Editing a minibinder against bacterioferritin

The starting design is a 66-residue, three-helix minibinder that lies against bacterioferritin from Bacteroidota. All structures and binding outcomes here are predictions, with no experimental measurements behind them.

Target sequence: MAKTKTIDFLQWIGGALISGAQQNFIHAQINLQKGYTKLGNRMLEEYKEETENVTKIINRLLELGAVPQFKFEEIEIYPEVEDQLRYECKQQVESLVTLEKMITEADLDLVTDDYFIQYLKEETDHATWLKQQVGLIEAIGLQNYLAKQL

Starting binder: MIIFNDFDEEQAELLIELMGEEGAIELIEFFDRIDEADGDADEAMRRRRRRKRALLKEALERRRRR

Folding the sequences together gives this model.
């Protein structure tokens, strides 16, 4: 196990998570501006959880003697709620396959492993929420879904 | 939300180091299955998945030639 491998992993995850957080933040602001208050606030709650996790990643990097130097991902921004949710759902499900393999197969230190097991659960819960939103749009129709987001 | 939209060559090597060659092969097969099922209308997502798959295959080939 190399301290360098753990640092590289944390640097990668930090950038990936910040990038996802910014996508949620921007979609939240678009939705709030349109008056979809419940959805926008829920997306802001997710954003806050994401930034708390970034803080933990930064703190762990600093404990290991590294300076955070995140590589940011390009993000896709959609003006319409349905496009946002469908894209984020597919993106999250695909990302979780990669994340789970990395955490499961990586031989990281115990403190870092314990954190990422908790984090994996949080990201899985978010994927579940996204699937539920897409499922609701399909079940009750887009206009009824949007009416419930006021 | 966590985004793995783009790998560079260095990240592809790190991924194989973290998950092993068999884990990387499984991930490539997962990307193949998504592309074959192709209900995905998002061209950017498909393009990025293709690039990620290519980088992983290249990294595996480099490691096996050592």
């Amino acid at each position: 196990m190399a301290k360098t491998k753990t640092i590289d992993f944390l640097q990668w995850i930090g950038g990936a998570l910040i990038s996802g957080a910014q996508q949620n933040f921007i979609h939240a602001q678009i939705n709030l501006q349109k008056g979809y208050t419940k959805l926008g606030n829920r997306m802001l709650e997710e954003y806050k959880e994401e930034t708390e996790n970034v803080t933990k990643i930064i703190n762990r990097l600093l404990e290991l003697g590294a300076v955070p130097q995140f590589k940011f991902e390009e993000i896709e921004i959609y003006p319409e709620v349905e496009d946002q949710l469908r894209y984020e759902c597919k993106q999250q499900v695909e990302s979780l396959v990669t994340l789970e393999k990395m955490i499961t197969e990586a031989d990281l230190d115990l403190v870092t492993d314990d954190y990422f097991i908790q984090y994996l659960k949080e990201e899985t819960d978010h994927a579940t929420w996204l699937k539920q939103q897409v499922g609701l749009i399909e079940a009750i129709g887009l206009q009824n879904y949007l009416a419930k987001q006021l | 939300m966590i985004i793995f939209n783009d790998f560079d060559e260095e990240q592809a090597e790190l991924l194989i180091e973290l998950m092993g060659e068999e884990g990387a092969i499984e991930l490539i097969e997962f990307f193949d299955r998504i592309d074959e099922a192709d209900g995905d209308a998002d061209e950017a997502m498909r393009r990025r998945r293709r690039r990620k798959r290519a980088l992983l295959k290249e990294a595996l080939e480099r490691r096996r030639r050592r």

The binder's N-terminal loop lies between target helices, with Ile2 and Phe4 against target Ile13, Ala16 and Leu99. Its first helix covers target Trp12 and Met102, its second meets target Val97 and Lys101, and its third offers basic side chains to target Glu74, Glu76 and Glu94. Each variant edits the running best, initially this design.

Problem: Would you expect Leu27→Tyr + Ala41→Gln to help this binder engage the target?

Solution: No, predicted engagement seems unaffected. In helix 2, Tyr27 trades packing on target Lys101 for packing and a hydrogen bond with Thr98. Loop residue Gln41 finds no steady partner, and binder Leu18 loses contacts. Gains and losses may cancel, and neither edit is kept.

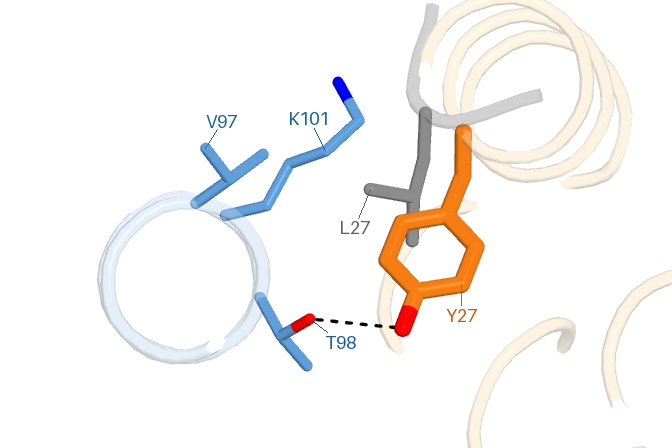
Leu27→Tyr near target Val97, Thr98 and Lys101, with the old side chain gray, the new one orange and target residues blue. These views use one predicted model apiece and draw its polar contacts as dashes; the text counts only contacts that most of the models share.

Problem: Is the Glu17→Asn + Ala41→Arg + Arg49→Lys variant worse at binding than the running best?

Solution: Yes, it is predicted to be far worse. Previously, Glu17 rested on target Lys5, Ala41 grazed Lys90, and Arg49 formed a salt bridge with Glu94. The variant cannot be placed reliably, so no contacts show which edit is responsible.

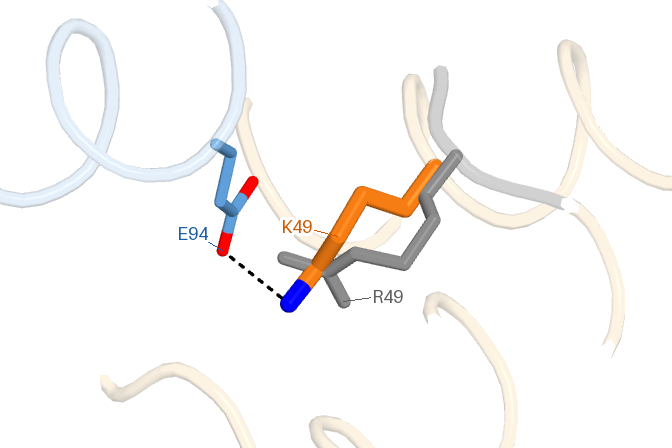
Arg49→Lys beside target Glu94.

Problem: Is binding to the target diminished in the Met1→Phe + Leu15→Tyr variant?

Solution: Yes, predicted binding is diminished. Tyr15 keeps leucine's contacts with target Trp12 and Met102. Phe1 leaves target Glu88 and His126 for Leu17 and Tyr119, while binder Ile2 slips off target Ile13 and Ala16. The rigid ring may unsettle the loop, though neither edit is tested alone.

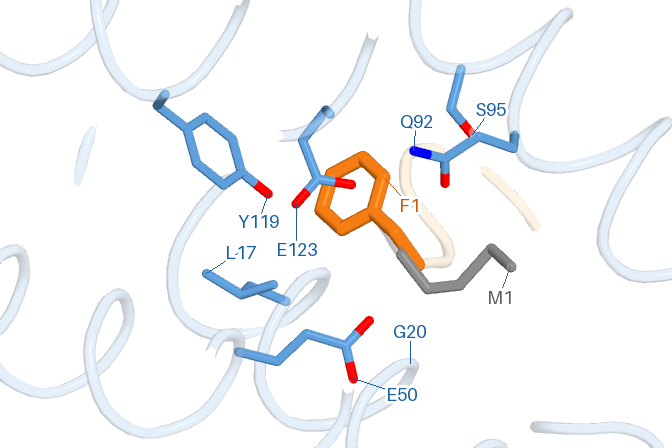
Met1→Phe among target Leu17, Glu50, Gln92, Tyr119 and Glu123.

Problem: Would you expect Phe7→Ala + Met19→Asn to help this binder engage the target?

Solution: No, it should hinder engagement severely, and no dependable pose emerges. Phe7 had rested on target Trp12, and Met19, in helix 1, on Lys101, Met102 and Glu105. Both replacements offer less nonpolar surface, a plausible cause.

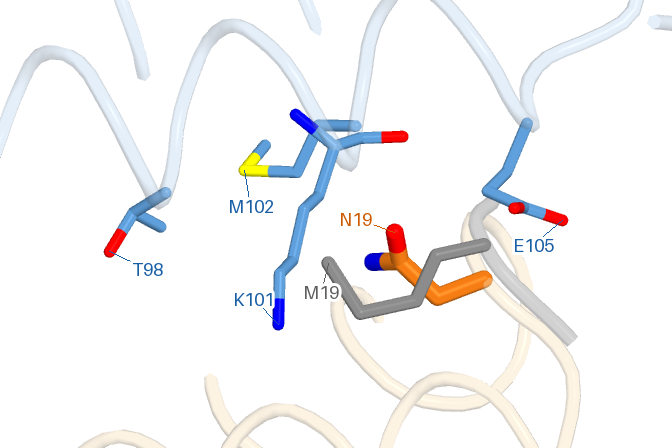
Met19→Asn near target Thr98, Lys101, Met102 and Glu105.

Problem: Is the Glu17→Asp + Gly39→Arg variant worse at binding than the running best?

Solution: No, they are predicted to be comparable. The shorter Asp17 keeps its charge and still reaches target Lys5, while loop position 39 has no lasting target contact before or after. The starting design stays.

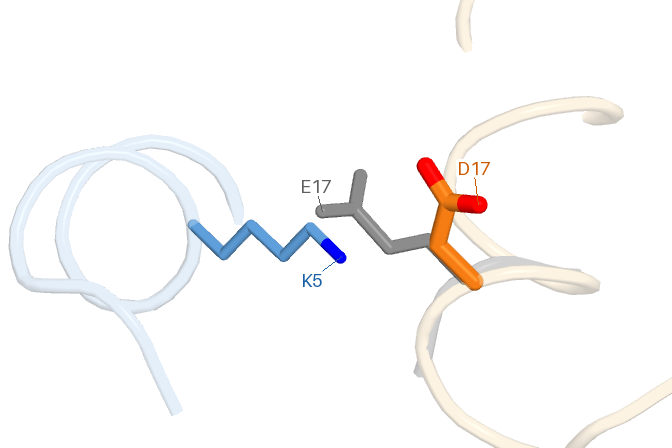
Glu17→Asp beside target Lys5.

Problem: Is binding to the target diminished in the Leu18→Glu + Met19→Ile variant?

Solution: Yes, it is computed to be diminished. Glu18 gains a salt bridge with target Lys5 but loses leucine's backbone hydrogen bond to Ala106 and puts a charge against Phe9. Ile19 lacks methionine's contact with target Met102, and binder Ile2 and Phe4 both leave target Ile13. The new salt bridge apparently cannot offset these changes.

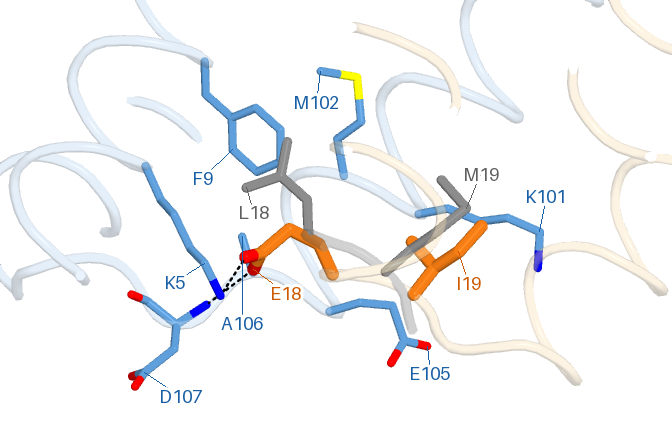
Leu18→Glu + Met19→Ile near target Lys5, Phe9, Met102, Glu105 and Ala106.

Problem: Would you expect Met1→Tyr + Leu27→Phe + Phe30→Tyr to help this binder engage the target?

Solution: No, it is expected to hinder engagement. Tyr1 keeps methionine's contacts and adds hydrogen bonds to target Gln23 and Glu46, while Phe27 spreads onto Val97 and Thr98. However, Tyr30 loses target Glu94, and binder Ile2 loses target Leu99. With such mixed changes, the contacts leave the decline unexplained.

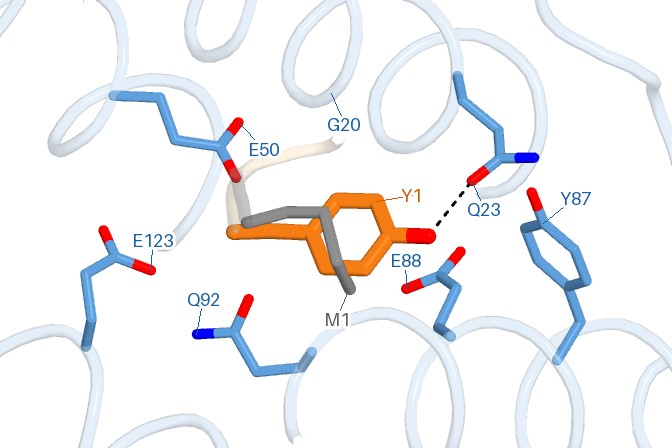
Met1→Tyr among target Gly20, Gln23, Glu50, Glu88 and Glu123.

Problem: Is the Met1→Arg + Met19→Ile variant worse at binding than the running best?

Solution: No, it is predicted to be better, and it becomes the running best. Where methionine offered a neutral side chain, Arg1 forms salt bridges with target Glu46 and Glu88, retaining the backbone bonds to Glu50 and Glu123. This time Ile19 keeps all of methionine's partners. A positive charge plausibly suits this acidic pocket, although arginine's contribution is not isolated.

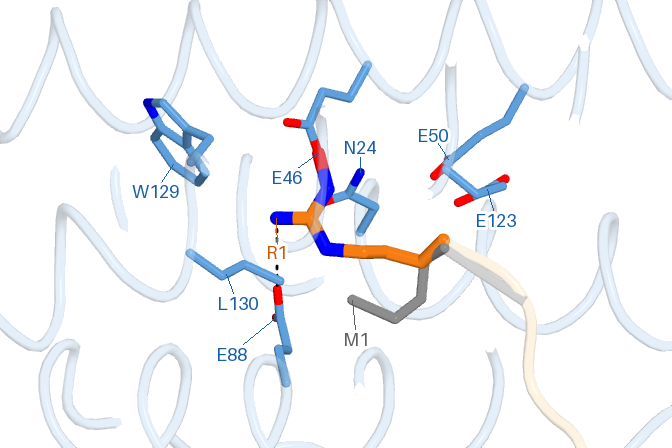
Met1→Arg among target Glu46, Glu50, Glu88, Glu123 and Leu130.

Problem: Is binding to the target diminished in the Ile3→Asp + Met45→Leu variant?

Solution: Yes, predicted binding is greatly diminished, with no trustworthy pose. Ile3 had made a backbone hydrogen bond with target Ala16 and packed against Ser19, Gly20, Glu73 and Gln91. Met45, in helix 3, had lain on target Tyr87, Lys90 and Gln91. Aspartate may be costly to bury near Glu73, but leucine could also contribute.

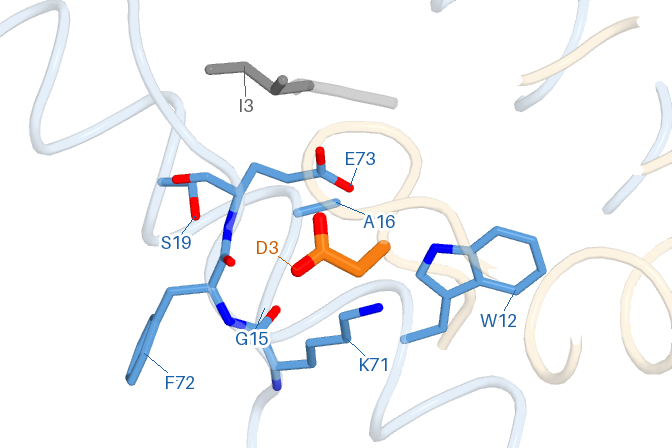
Ile3→Asp, with the variant laid onto the earlier pose, near target Ala16, Ser19 and Glu73.

Problem: Would you expect Ile3→Leu + Leu27→Asp to help this binder engage the target?

Solution: No, it should hinder engagement in the model. Asp27 replaces packing on target Lys101 with a salt bridge and hydrogen bonds to Thr98. But Leu3 only brushes the target, losing the backbone bond to Ala16, and binder Arg1 loses target Glu46. Position 3 may need isoleucine's branching near the backbone as well as its hydrophobicity.

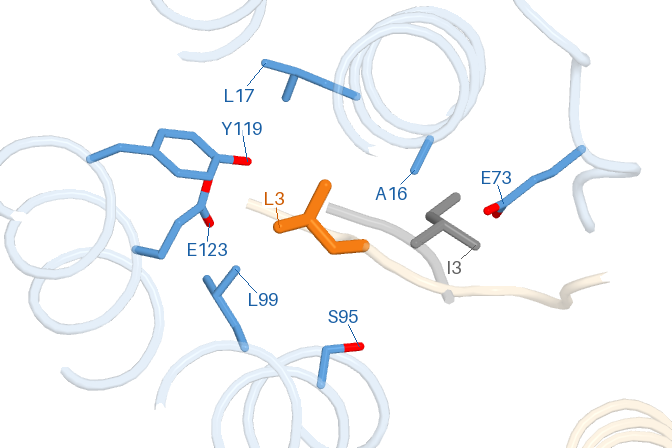
Ile3→Leu near target Ala16, Leu17, Glu73 and Ser95.

Problem: Is the Gly23→Ala + Ala44→Lys variant worse at binding than the running best?

Solution: No, it is computed to be better, and both edits carry forward. Ala44 hardly reached target Glu76, whereas Lys44 lies against it and forms a salt bridge. Ala23, like glycine, only skims the target, but may steady helix 2. Either effect could help.

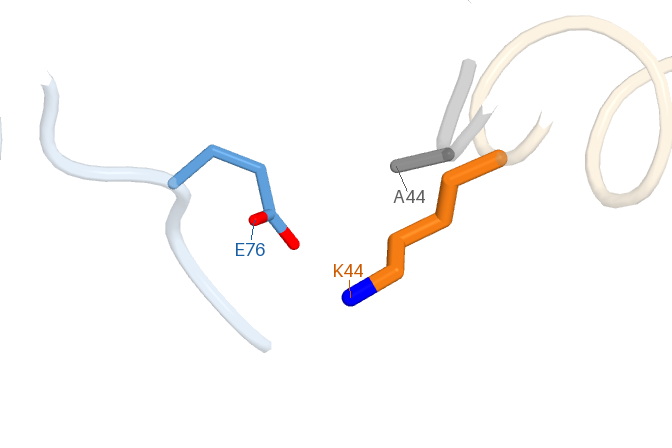
Ala44→Lys beside target Glu76.

Problem: Is binding to the target diminished in the Asp6→Ala + Phe30→His variant?

Solution: Yes, the prediction is for diminished binding. Ala6 keeps the loop's backbone bond to target Glu73 and adds packing there. His30 retains target Val97 but loses Glu94, as Tyr30 did, hinting that a nonpolar ring fits better. Binder Phe4 also loses a backbone bond to target Ser95.

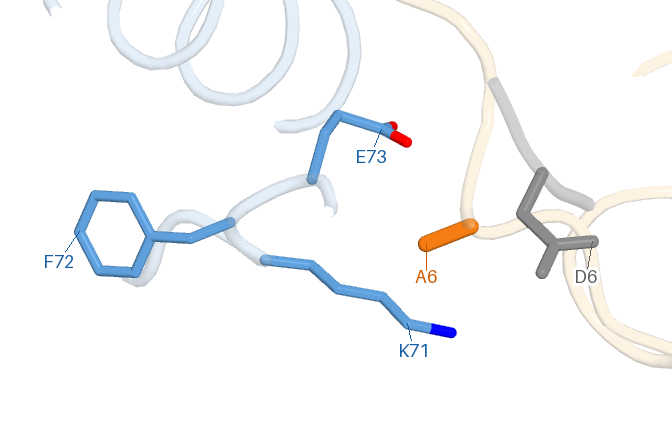
Asp6→Ala near target Lys71, Phe72 and Glu73.

Problem: Would you expect Ile3→Asp + Lys44→Val + Met45→Gln to help this binder engage the target?

Solution: No, it should greatly hinder engagement, and the modelled binder settles differently. Asp3 leaves isoleucine's site and ends up near the like charge of target Glu76. Val44 cannot keep lysine's salt bridge, and Gln45 moves from the target's Tyr87 patch to Lys71 and Phe72. Losing several anchors together probably explains the shift.

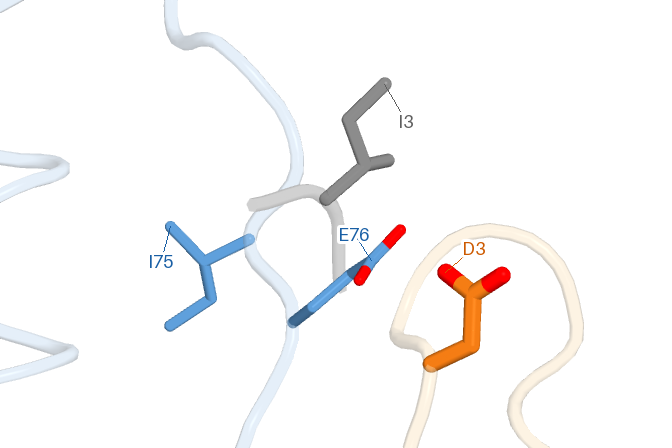
Ile3→Asp near target Ile75 and Glu76, with the old binder laid onto the new pose.

Problem: Is the Ile3→Thr + Phe4→Arg + Gln11→Ser variant worse at binding than the running best?

Solution: Yes, far worse by prediction, and the pose changes. Phe4 had filled a largely hydrophobic pocket lined by target Trp12, Ile13, Ala16, Leu99 and Met102. Now Thr3 and Arg4 merely graze target Gln118, and Ser11 leaves Trp12 to skim Lys121. That pocket is likely a poor home for a charge, though any of the edits could contribute.

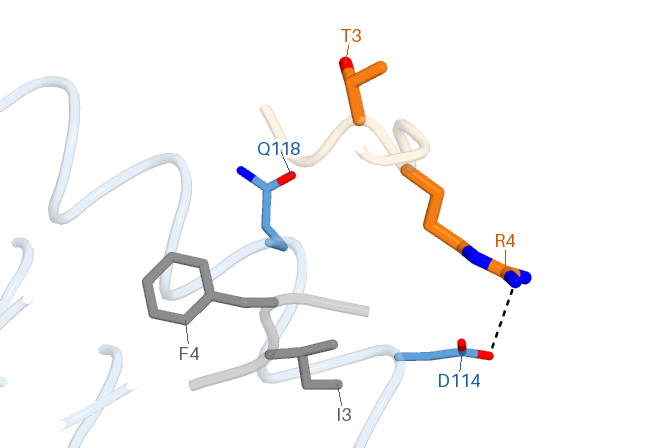
Phe4→Arg + Ile3→Thr near target Asp114 and Gln118, with the old binder laid onto the new pose.

Problem: Is binding to the target diminished in the Ile2→Tyr + Ile19→Ala + Ala23→His variant?

Solution: Yes, modelled binding is diminished. Tyr2 leaves isoleucine's pocket at target Ile13, Leu99 and Tyr119 for Gln23 and Tyr87, and binder Ile3 loses its backbone bond to target Ala16. Ala19 gives up target Met102 and Glu105. His23 gains packing and a hydrogen bond at target Thr98, seemingly too little to compensate.

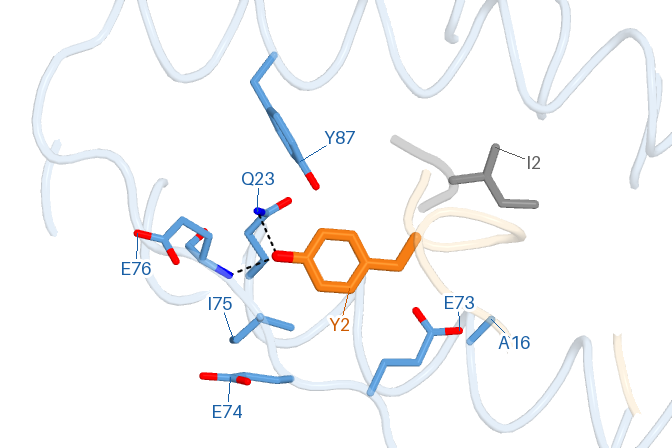
Ile2→Tyr near target Ala16, Gln23 and Tyr87, with the old binder laid onto the new pose.

Problem: Would you expect Phe7→Tyr + Glu17→Asp + Asp42→Pro to help this binder engage the target?

Solution: Yes, it should help according to the prediction, and these edits are kept. Tyr7 stays on target Trp12, and Asp17, like the glutamate by now, only grazes Lys5. Pro42 loses a hydrogen bond to target Tyr78 but remains on Tyr87. Binder Phe31 and Arg49 gain packing on target Glu94, and binder Asp38 on target Lys90. Proline may stiffen the loop before helix 3, but the contacts single out no cause.

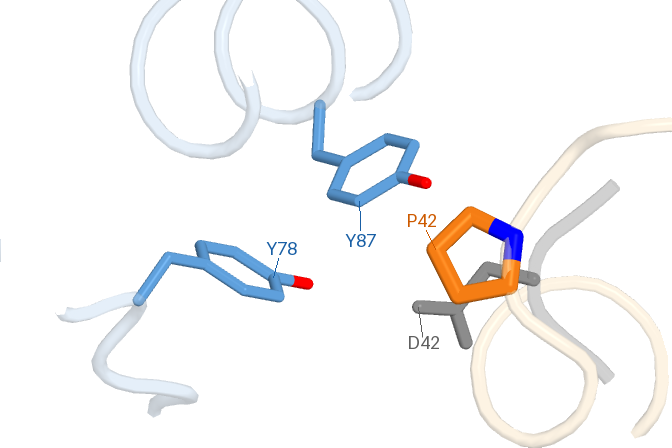
Asp42→Pro beside target Tyr78 and Tyr87.

This last variant is the overall best, with a confidently modelled interface and predicted binding far better than the start's. It carries Met1→Arg + Phe7→Tyr + Glu17→Asp + Met19→Ile + Gly23→Ala + Asp42→Pro + Ala44→Lys.

Final binder: RIIFNDYDEEQAELLIDLIGEEAAIELIEFFDRIDEADGDAPEKMRRRRRRKRALLKEALERRRRR

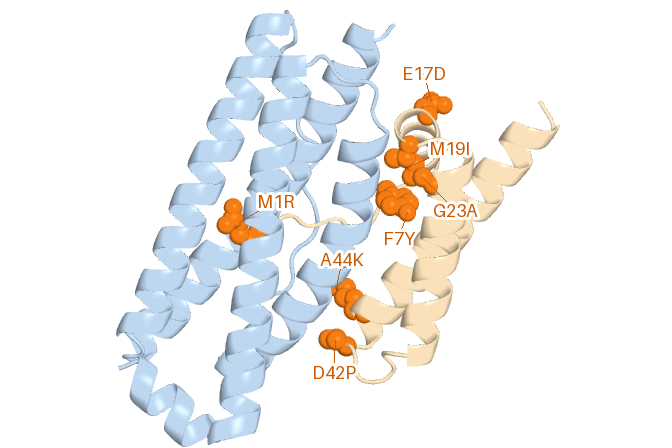
The final complex, with the target pale blue, the binder pale orange and side chains that differ from the start as orange spheres.

The predictions favor a hydrophobic anchor of binder Ile2, Ile3 and Phe4, set against target Ile13, Ala16 and Leu99 and secured by backbone hydrogen bonds. Around it, they favor an aromatic ring at binder position 7 on target Trp12, a sizeable nonpolar side chain at 19 on Met102, phenylalanine at 30 on Glu94 and Val97, and methionine at 45 on Tyr87.

They also favor positive charges facing the target's acidic patches. In the final model, binder Arg1 pairs with target Glu46, Glu49 and Glu123, binder Lys44 and Arg48 with target Glu74 and Glu76, and binder Arg49 and Lys52 with target Glu94.

Since edits always came in groups, the warnings are inferences: avoid rings at binder positions 1 and 2, polar or charged side chains at 3 and 4, even leucine at 3, and small side chains at 19. New polar contacts elsewhere do not appear to make up for a disturbed anchor.